Worked variants of an antibody Fv against an LprI-like domain

The target is a lysozyme inhibitor LprI-like N-terminal domain-containing protein from Bacteroidota; the sequence shown may be one domain of it. The binder is an antibody Fv, made of a VH and a VL chain.

Target sequence: MAQRMKIDNTIVGMNKAIQEMSSAYDQLLNKYYNRLLKLLKPQDKATLVTTQKDWLQFRDTESKLIRTLSKDEYSGGGTIKSNIITSSYADLVVKRCIDIFNYYNNIVQSSK

Starting design: VH: EVQLVQSGAEVKKPGESLRISCKGSGYWYYHYYISWVRQMPGKGLEWMGRINLLFGKANYSPSFQGHVTLSADKSISTAYLQWSSLKASDTAIYYCARHPGMGLLDGESWGQGTLVTVSS VL: DIQMTQSPSSLSASVGDRVTITCRASQSIDYNVNWYQQKPGKAPKLLIYAAFIRESGVPSRFSGRLSGTDFTLTISSLQPEDFATYYCQQGDDDQSTFGQGTKVEIK

Structure prediction before any mutation:
């Protein structure tokens, strides 16, 4: 009883922490996306906007795939699958944020 | 493709409470923001606020802070706009719009609008 | 606290005319600007996002531009289906503001 309640609380606490991290990286991604967009010449902005729109689509369809693969028929169930789903979403946002920041930073560094 | 379906028209009296809903279909889930937009009769669009479906965090226009409450139930992909005490000046059409969270993709999907009429 | 001042509030035009609508931000802002078309009794429809990118299915006669704090929507050759009200919107993850709208009417 107590160990089951402790495990359940830990899973909930981990999900909240991961979601807060995702939210923070989402904000950073938006910040550096807009900074990168501002640096590009008008004819090149469309490439970045299109790529980001496609990434948002990928984020959503990949998240759907992960939820599909988390069904009992493929995984076995339980509250740990909610951590996998939440963590996988966070990984998508973090990776994209780092990639966009690096694109931005490479331009800034090469102009010095 | 996400489709937003809003609850039906409402006729209310001043001082009454009301909650209207905006439900997403498809793989609409908790990765999105929902904005609420007011359009008073014969007037333009007014941004009221936005809620993150994943975290339930709402941001309000200063004009609507304290007057309305935004909430969400991510288990059924639904956002809510709520008044605790309606005024006659709340008579308007209320739209919800989807925002996927990264930059300026607000308004790519809109609900059909909910007419709220507040009169004695 | 960014205000969007949209002008003109209305205009009359004929089919084939070039129409320009301006939205001015109260301070310098990024490319976080959308343009919407709204017909009576209908929800707004996204035309332009990121100040200059046409939404899928939007005809090439619609174009957007940003210069400083001025955002413009241009319809290069007005068509019968373009008589509507147009709105600009700016925003970020925290706040958003619409312009007052521009009604485009048949002359």
């Amino acid at each position: 009883m107590a160990q089951r309640m402790k495990i359940d609380n830990t899973i909930v606490g981990m999900n909240k922490a991961i979601q807060e991290m995702s939210s923070a990286y989402d904000q950073l991604l938006n910040k550096y996306y807009n900074r990168l967009l501002k640096l590009l010449k008008p004819q090149d902005k469309a490439t970045l906007v299109t790529t980001q729109k496609d990434w948002l689509q990928f984020r959503d369809t990949e998240s759907k795939l992960i939820r599909t693969l988390s069904k009992d028929e493929y995984s076995g169930g339980g509250t740990i699958k909610s951590n996998i789903i939440t963590s996988s979403y966070a990984d998508l946002v973090v990776k994209r944020c780092i990639d966009i920041f690096n694109y931005y930073n490479n331009i800034v560094q090469s102009s010095k | 493709e996400v489709q937003l379906v809003q609850s039906g028209a409402e006729v209310k009296k001043p001082g009454e409470s009301l909650r209207i809903s905006c439900k997403g279909s498809g793989y609409w889930y908790y990765h999105y923001y929902i904005s609420w937009v007011r359009q008073m009769p014969g007037k333009g669009l007014e941004w009221m606020g936005r809620i993150n479906l994943l975290f339930g965090k709402a941001n309000y226009s200063p004009s609507f802070q304290g007057h309305v409450t935004l909430s969400a139930d991510k288990s059924i992909s639904t956002a809510y706009l709520q008044w605790s005490s309606l005024k006659a000046s709340d008579t308007a059409i209320y739209y919800c719009a989807r925002h996927p969270g990264m930059g300026l993709l607000d308004g790519e999907s809109w609900g059909q609008g909910t007419l709220v009429t507040v009169s004695s | 606290d960014i205000q969007m001042t949209q002008s003109p509030s209305s205009l009359s035009a004929s089919v084939g005319d070039r129409v320009t609508i301006t939205c001015r931000a109260s301070q310098s802002i990024d490319y976080n600007v959308n343009w919407y078309q709204q017909k009576p009794g209908k929800a707004p429809k996204l035309l332009i996002y990121a100040a200059f990118i046409r939404e899928s299915g939007v005809p090439s006669r619609f174009s957007g531009r940003l210069s400083g704090t001025d955002f413009t929507l241009t319809i290069s050759s007005l068509q019968p289906e373009d008589f509507a009200t147009y709105y600009c919107q700016q925003g970020d993850d925290d706040q958003s503001t619409f312009g007052q709208g521009t009604k485009v009417e048949i002359k």

Residues are numbered sequentially along each chain. The site is a helical surface on the target. Its polar residues include Q19, S23, N30 and Q52, its charged ones D26, K45, K53 and R59, and its greasier patches A46, V49, L56 and Y89. Every structure and every verdict on binding here is computed; none is measured in a laboratory. The starting design, the first incumbent, has no reliable modelled placement on the target, so its contacts cannot be read.

1. Evaluate how VH R98M, in CDR-H3, and VL Y49L, in the framework beside CDR-L2, affect the binder compared with the incumbent. Result: The variant is predicted to underperform it, so the starting design stays. One swap trades a positive charge for a neutral thioether, the other an aromatic ring for a smaller aliphatic chain. Neither model is placed reliably, so contacts cannot explain the drop or divide the blame.

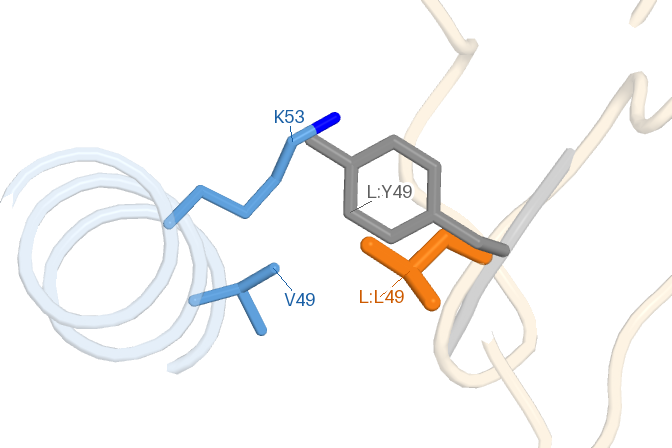
Close-up of VL Y49L, with the old side chain gray, the new one orange, and target V49 and K53 blue. Dashes in these pictures mark polar contacts in a single prediction; the text goes by what most predictions agree on, which may be fewer bonds.

2. Is the variant with VH Y33M, in CDR-H1, and VH G103R, in CDR-H3, a stronger or weaker binder than the incumbent? Result: Weaker, by prediction, and the incumbent is kept. Y33M removes an aromatic hydroxyl group; G103R puts a long, charged side chain where there was none. That bulk may be hard to fit, but this is only an inference, as the pose remains unreliable and the swaps are not separated.

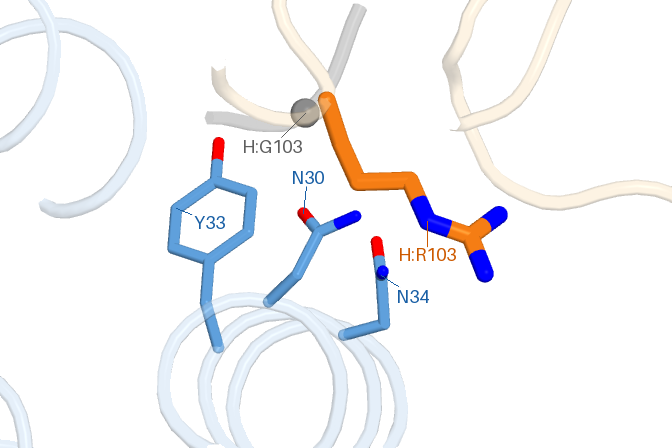
Close-up of VH G103R with target N30, Y33 and N34.

3. Consider VL F52L, a single swap in CDR-L2. Does it raise, lower or preserve binding to the target? Result: It lowers predicted binding, and the incumbent stands. Leucine is still hydrophobic but lacks phenylalanine's flat aromatic ring, so the loss may mean that the ring matters here. No dependable contacts are available before or after to test that idea.

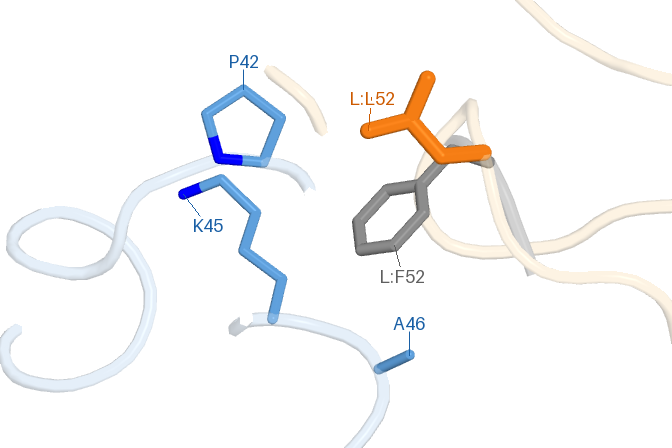
Close-up of VL F52L with target P42, K45 and A46.

4. What do VL N32Q, in CDR-L1, and VL F52A, in CDR-L2, do to the binder's affinity for the target? Result: They lower it, according to the prediction, and neither is carried forward. N32Q keeps the amide but lengthens its reach, while F52A strips away nearly all of a large hydrophobic side chain. The second is the more drastic change, yet the pair cannot show which swap costs more, and the modelled contacts remain uncertain.

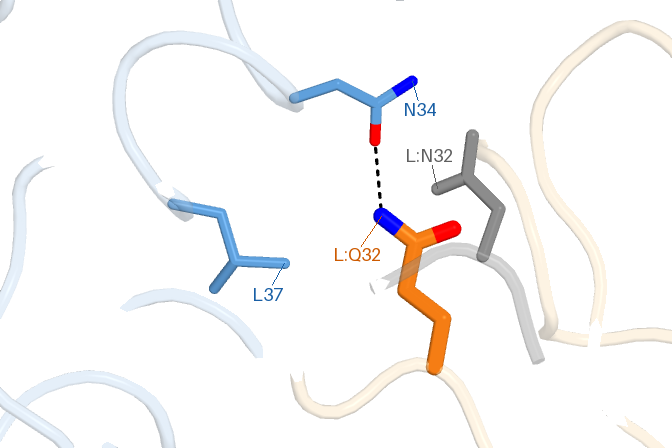
Close-up of VL N32Q with target N34 and L37.

5. Should I expect VL F52L and VL E55Y, both in CDR-L2, to boost binding? Result: No, a decline is predicted, and the incumbent is unchanged. E55Y replaces a negative charge with a neutral aromatic ring. F52L alone is also predicted to weaken this same design, so the added tyrosine evidently does not rescue it. Without a reliable pose, the role of residue 55 stays open.

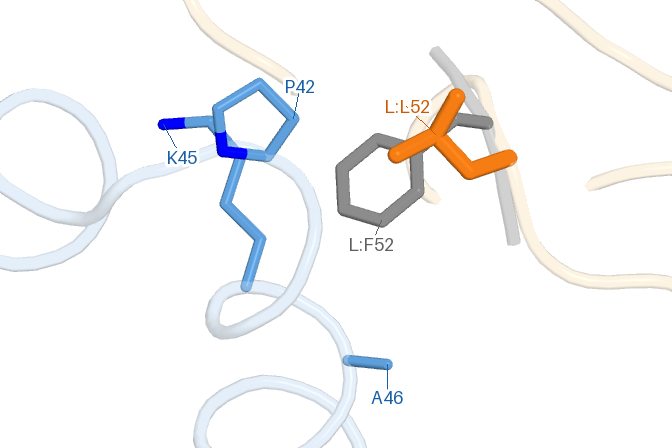
Close-up of VL F52L, from the variant that also carries E55Y, with target P42, K45 and A46.

6. Evaluate how VH G101T, in CDR-H3, affects the binder compared with the incumbent. Result: It is predicted to underperform, and G101 is retained. Threonine adds a branched side chain and restricts a backbone that glycine leaves flexible. The loop may therefore settle less easily, though the uncertain models show no contact that would confirm it.

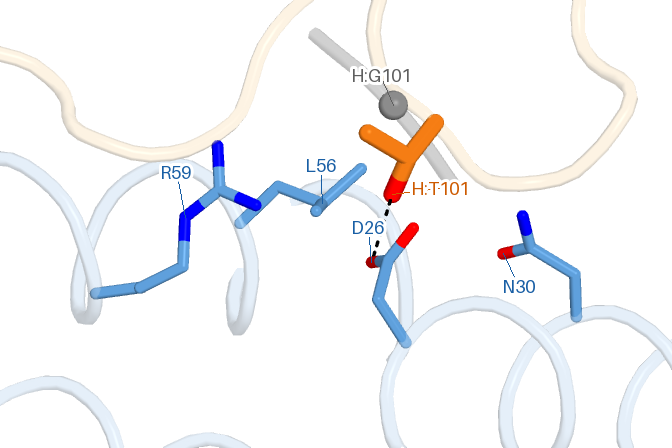
Close-up of VH G101T with target D26, N30, L56 and R59.

7. Is the variant with VH G103V and VH L105Y, both in CDR-H3, a stronger or weaker binder than the incumbent? Result: Weaker, as predicted, so the starting design still leads. Valine adds bulk at a glycine position, and tyrosine replaces an aliphatic side chain with a larger, more polar one. Crowding in the loop is a possible reason, but no trustworthy contacts support it, and the two effects are mixed.

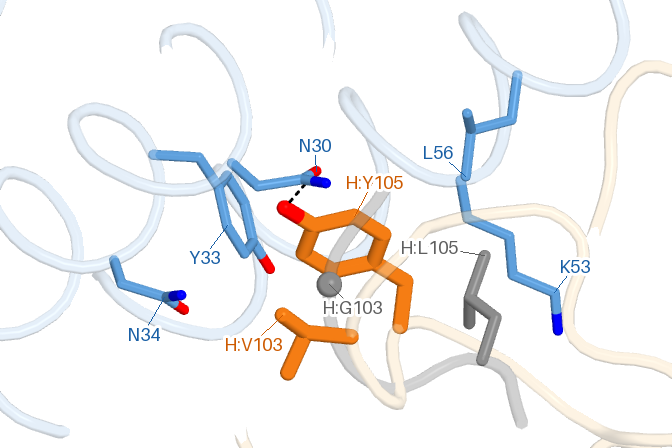
Close-up of VH G103V and L105Y with target N30, Y33, N34, K53 and L56.

8. Consider VH M102G, in CDR-H3. Does it raise, lower or preserve binding to the target? Result: It raises predicted binding, and this variant becomes the incumbent. M102 has no readable contacts, whereas G102 is modelled with its backbone hydrogen-bonded to target D26, N30 and Q52. Removing the methionine side chain probably lets the backbone come close to these polar residues.

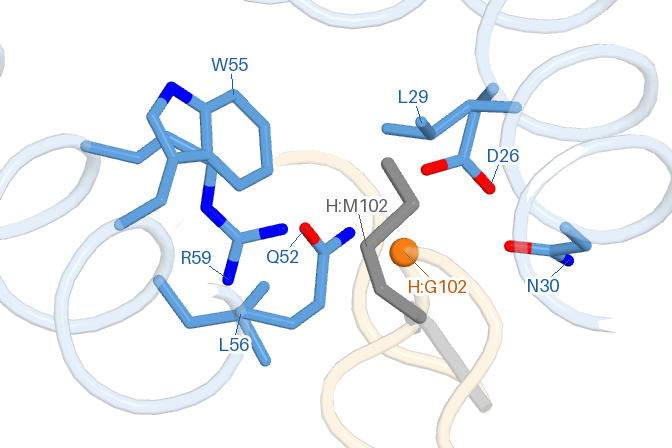
Close-up of VH M102G with target D26, L29, N30, Q52, W55, L56 and R59.

9. What do VH G102L, in CDR-H3, and VL F52L, in CDR-L2, do to the binder's affinity for the target? Result: They lower it by a large margin, on prediction, and the incumbent with G102 and F52 stays. There, G102 makes backbone hydrogen bonds to target D26, N30 and Q52, and F52 lies against K45 and A46. The variant has no reliable pose in which to find either set. Bulk at 102 may block the loop's approach, but the shares of the two swaps are unknown.

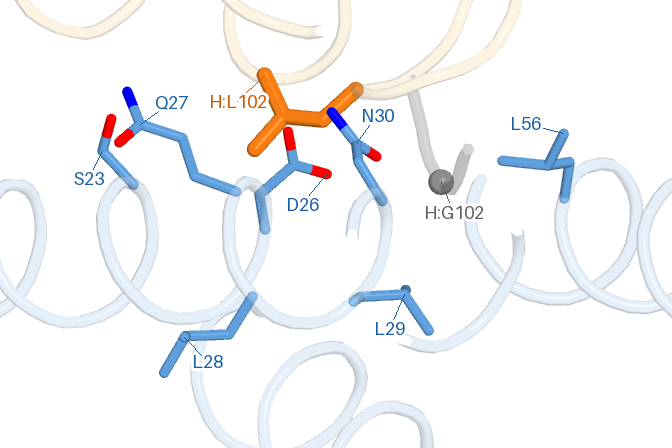
Close-up of VH G102L, laid onto the earlier design's pose, with target S23, D26, Q27, L28, L29, N30 and L56.

10. Should I expect VH G102H, in CDR-H3, and VL Y49P, in the framework beside CDR-L2, to boost binding? Result: No, a decline is predicted, and neither swap is kept. In the incumbent, Y49 rests against target V49 and K53, while the G102 backbone bonds to D26, N30 and Q52. The variant's placement is too uncertain to show either. Histidine brings bulk and proline removes an aromatic ring; either could contribute.

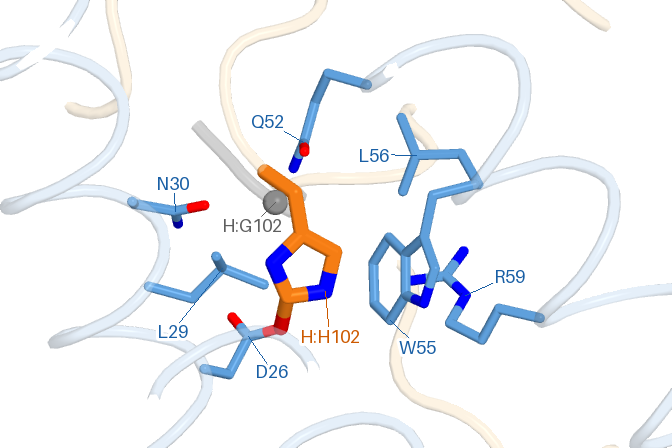
Close-up of VH G102H with target D26, L29, N30, Q52, W55, L56 and R59.

11. Evaluate how VH Y29H, in CDR-H1, and VH F55R, in CDR-H2, affect the binder compared with the incumbent. Result: The variant is predicted to match it, so the incumbent is not replaced. Y29 has no lasting target contact, and H29 only grazes R67. F55 covers Q19, E20 and S23, whereas R55 keeps only S23. That narrower contact brings no clear predicted penalty, so the phenylalanine may contribute little, unless H29 compensates.

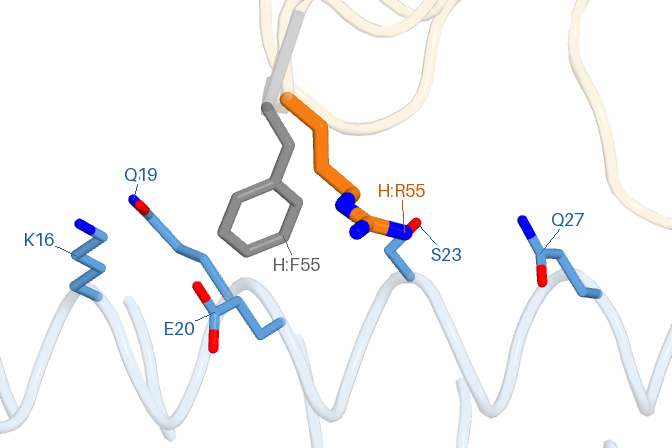
Close-up of VH F55R with target K16, Q19, E20, S23 and Q27.

12. Is the variant with VH H31N, in CDR-H1, and VL I53F, in CDR-L2, a stronger or weaker binder than the incumbent? Result: Stronger, by prediction, and both swaps are carried forward. H31 simply sits against target Y89. N31 hydrogen-bonds to S22 and Y89, contacts D26 as well, and adds a backbone bond to Y89. On VL, F53 touches the same A46 and V49 as I53 did. The asparagine's new polar contacts are a plausible source of the gain, but the pair is not separated.

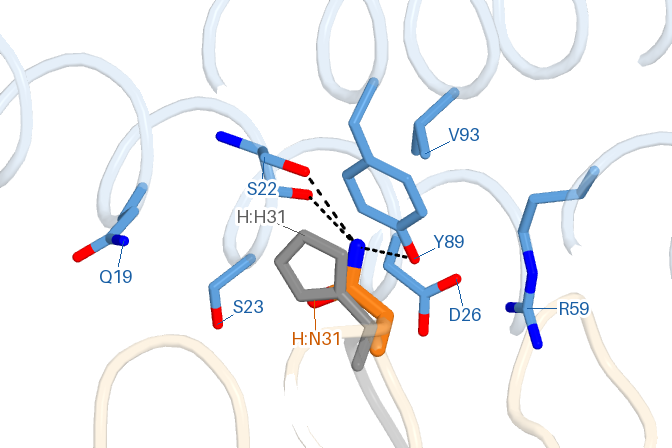
Close-up of VH H31N with target Q19, S22, S23, D26, R59, Y89 and V93.

13. Consider VH Y29I, in CDR-H1, and VH L54S, in CDR-H2. Do they raise, lower or preserve binding to the target? Result: They lower predicted binding, and the incumbent holds. Y29 loses its hydrogen bond and packing to target R67; I29 only grazes Q19 and I85. L54 gives up Q19 and Y89 for a faint touch on S23. Nearby, Y33 gains a hydrogen bond to N30, but N31's side-chain bond to Y89, Y32's contact with D60 and F55's with Q19 disappear. Smaller side chains probably cover less surface, though the two swaps remain entangled.

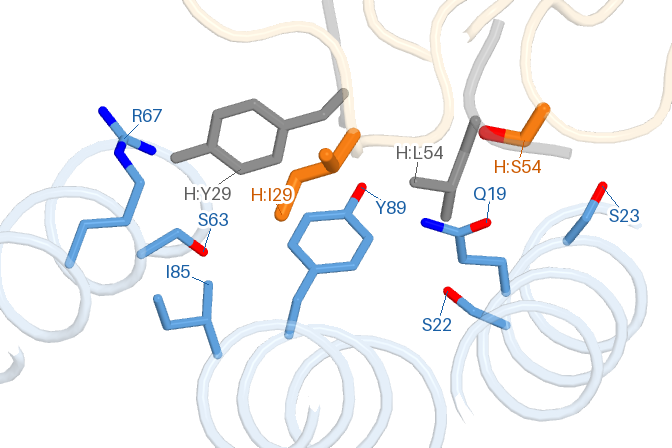
Close-up of VH L54S and Y29I with target Q19, S22, S23, S63, R67, I85 and Y89.

14. What does VH E108D, in CDR-H3, do to the binder's affinity for the target? Result: It lowers it, by prediction, and E108 stays. Both side chains are acidic, aspartate being shorter, and neither holds a steady target contact. Elsewhere, W28 gains S63 and R67, while Y27 loses R67, Y30 loses S63 and N31 loses its backbone bond to Y89. These mixed shifts do not clearly explain the result.

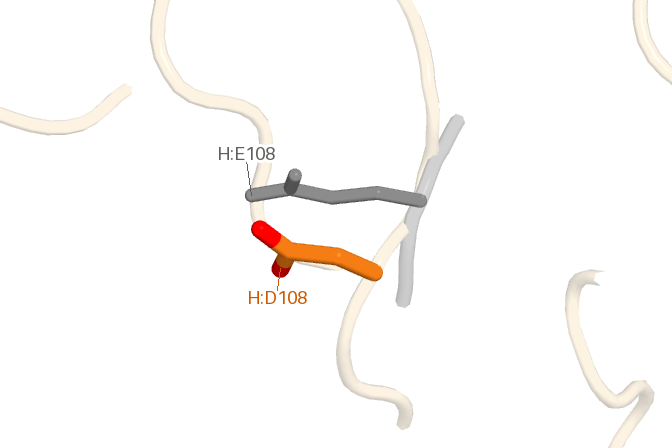
Close-up of VH E108D, with no target residue close enough to be drawn.

15. Should I expect VH F55D and VH K57Y, both in CDR-H2, to boost binding? Result: Yes, a boost is predicted, and this variant becomes the incumbent. F55 lies on target Q19 and E20; D55 contacts E20 and S23 and hydrogen-bonds to S23. K57's hydrogen bond to Q27 gives way to packing by Y57. N52 also gains a bond to S23, and VL D30 moves from K38 to N34. A polar side chain at 55 seems to suit S23, but the credit belongs to the pair.

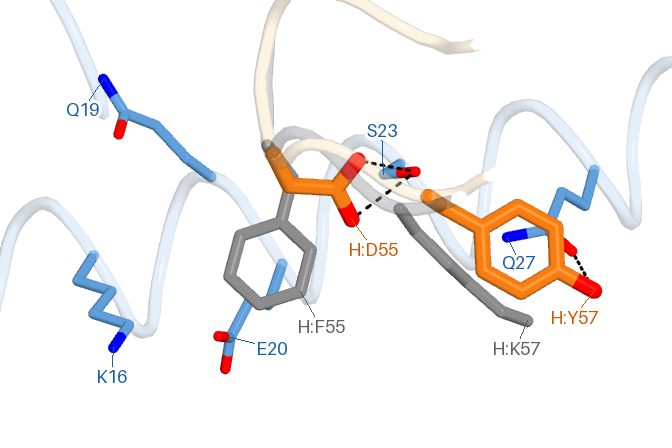
Close-up of VH F55D and K57Y with target K16, Q19, E20, S23 and Q27.

16. Evaluate how VH N52H and VH L54S, both in CDR-H2, affect the binder compared with the incumbent. Result: The variant is predicted to underperform, and the incumbent stays. N52 hydrogen-bonds to target S23, while H52 only packs against it. L54 packs against Q19, which S54 merely brushes, and Y30 loses S63. Lost polar and hydrophobic contacts both fit the decline, without showing which weighs more.

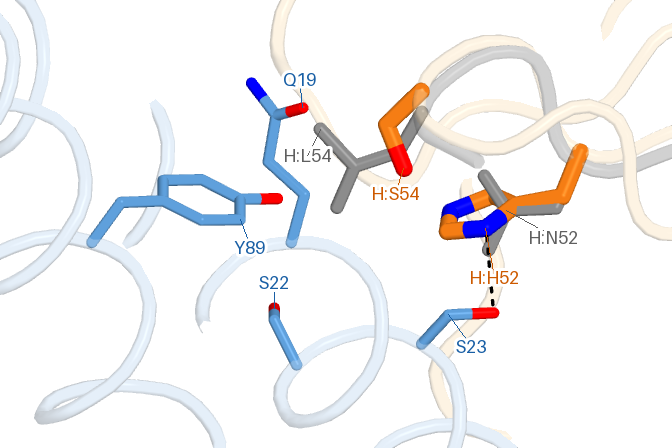
Close-up of VH L54S and N52H with target Q19, S22, S23 and Y89.

17. Is the variant with VH W28N, in CDR-H1, and VH L54S, in CDR-H2, a stronger or weaker binder than the incumbent? Result: Weaker, as predicted, and neither swap is kept. Residue 28 has no steady target contact in either form. S54 only skims Q19 and S23 where L54 packs on Q19. D55 also loses E20, and VL D30 loses N34. The smaller, polar serine may anchor this loop less well, but W28N could still contribute.

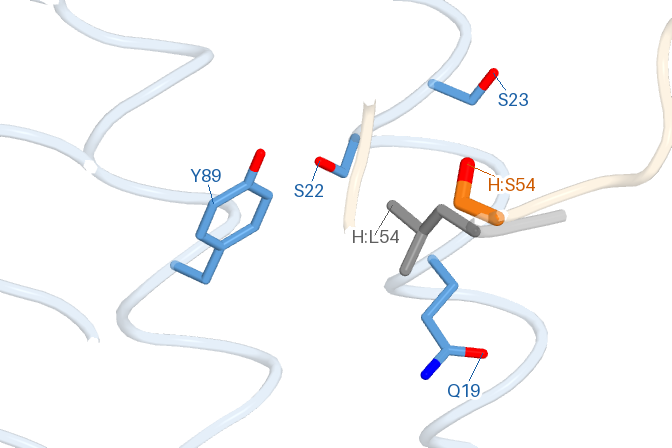
Close-up of VH L54S, from the variant that also carries W28N, with target Q19, S22, S23 and Y89.

18. Consider VH L54S, in CDR-H2, on its own. Does it raise, lower or preserve binding to the target? Result: It lowers predicted binding, and L54 is retained. Its packing on target Q19 shrinks to a light touch on Q19 and S23. Y30 gains a backbone bond to Y89 but loses S63, and N31 loses its own backbone bond to Y89. With no partner swap, the decline belongs to L54S, probably because serine offers too little hydrophobic surface.

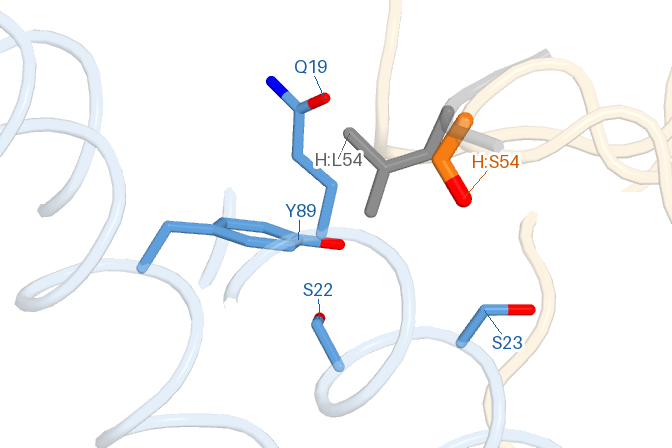
Close-up of VH L54S with target Q19, S22, S23 and Y89.

The overall best is the variant from trial 15, carrying VH H31N, F55D, K57Y and M102G with VL I53F. It is predicted to be far better than the starting design, and its modelled interface is moderately confident.

Final design: VH: EVQLVQSGAEVKKPGESLRISCKGSGYWYYNYYISWVRQMPGKGLEWMGRINLLDGYANYSPSFQGHVTLSADKSISTAYLQWSSLKASDTAIYYCARHPGGGLLDGESWGQGTLVTVSS VL: DIQMTQSPSSLSASVGDRVTITCRASQSIDYNVNWYQQKPGKAPKLLIYAAFFRESGVPSRFSGRLSGTDFTLTISSLQPEDFATYYCQQGDDDQSTFGQGTKVEIK

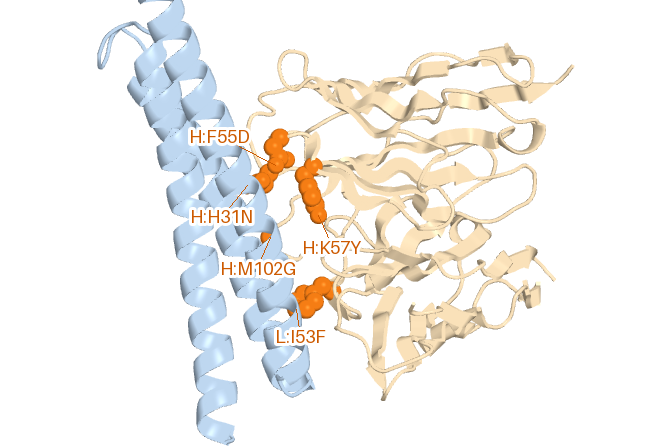
The whole final complex, with the target pale blue, the binder pale orange, and the side chains that differ from the start shown as orange spheres.

What this target wants from a binder, as far as the predictions go, is a close-fitting CDR-H3. They favor glycine at VH 102, whose backbone bonds to target D26, N30 and Q52. Methionine there is predicted to be weaker, as are leucine and histidine, each tested with a partner swap. Glycine also looks preferable at VH 101 and 103; the evidence at 103 comes only from pairs. Beside them, L104 supplies hydrophobic packing on Y33, K53 and L56.

CDR-H1 and CDR-H2 need mostly polar side chains, with one greasy anchor. N31 serves S22, D26 and Y89, N52 and D55 serve S23, and Y57 covers Q27. The gains at 31, 55 and 57 came in pairs, so their separate worth is unproven. L54 is the anchor, on Q19, and serine there is the clearest thing to avoid.

On VL, the predictions favor aromatic residues against the target's K45, A46, V49 and K53: Y49, F52 and F53. Leucine at 52 is disfavored even alone, while the cases against changing Y49 and for F53 rest on paired swaps. Finally, keep E108 on VH: even a mild change where nothing touches the target can carry a predicted cost.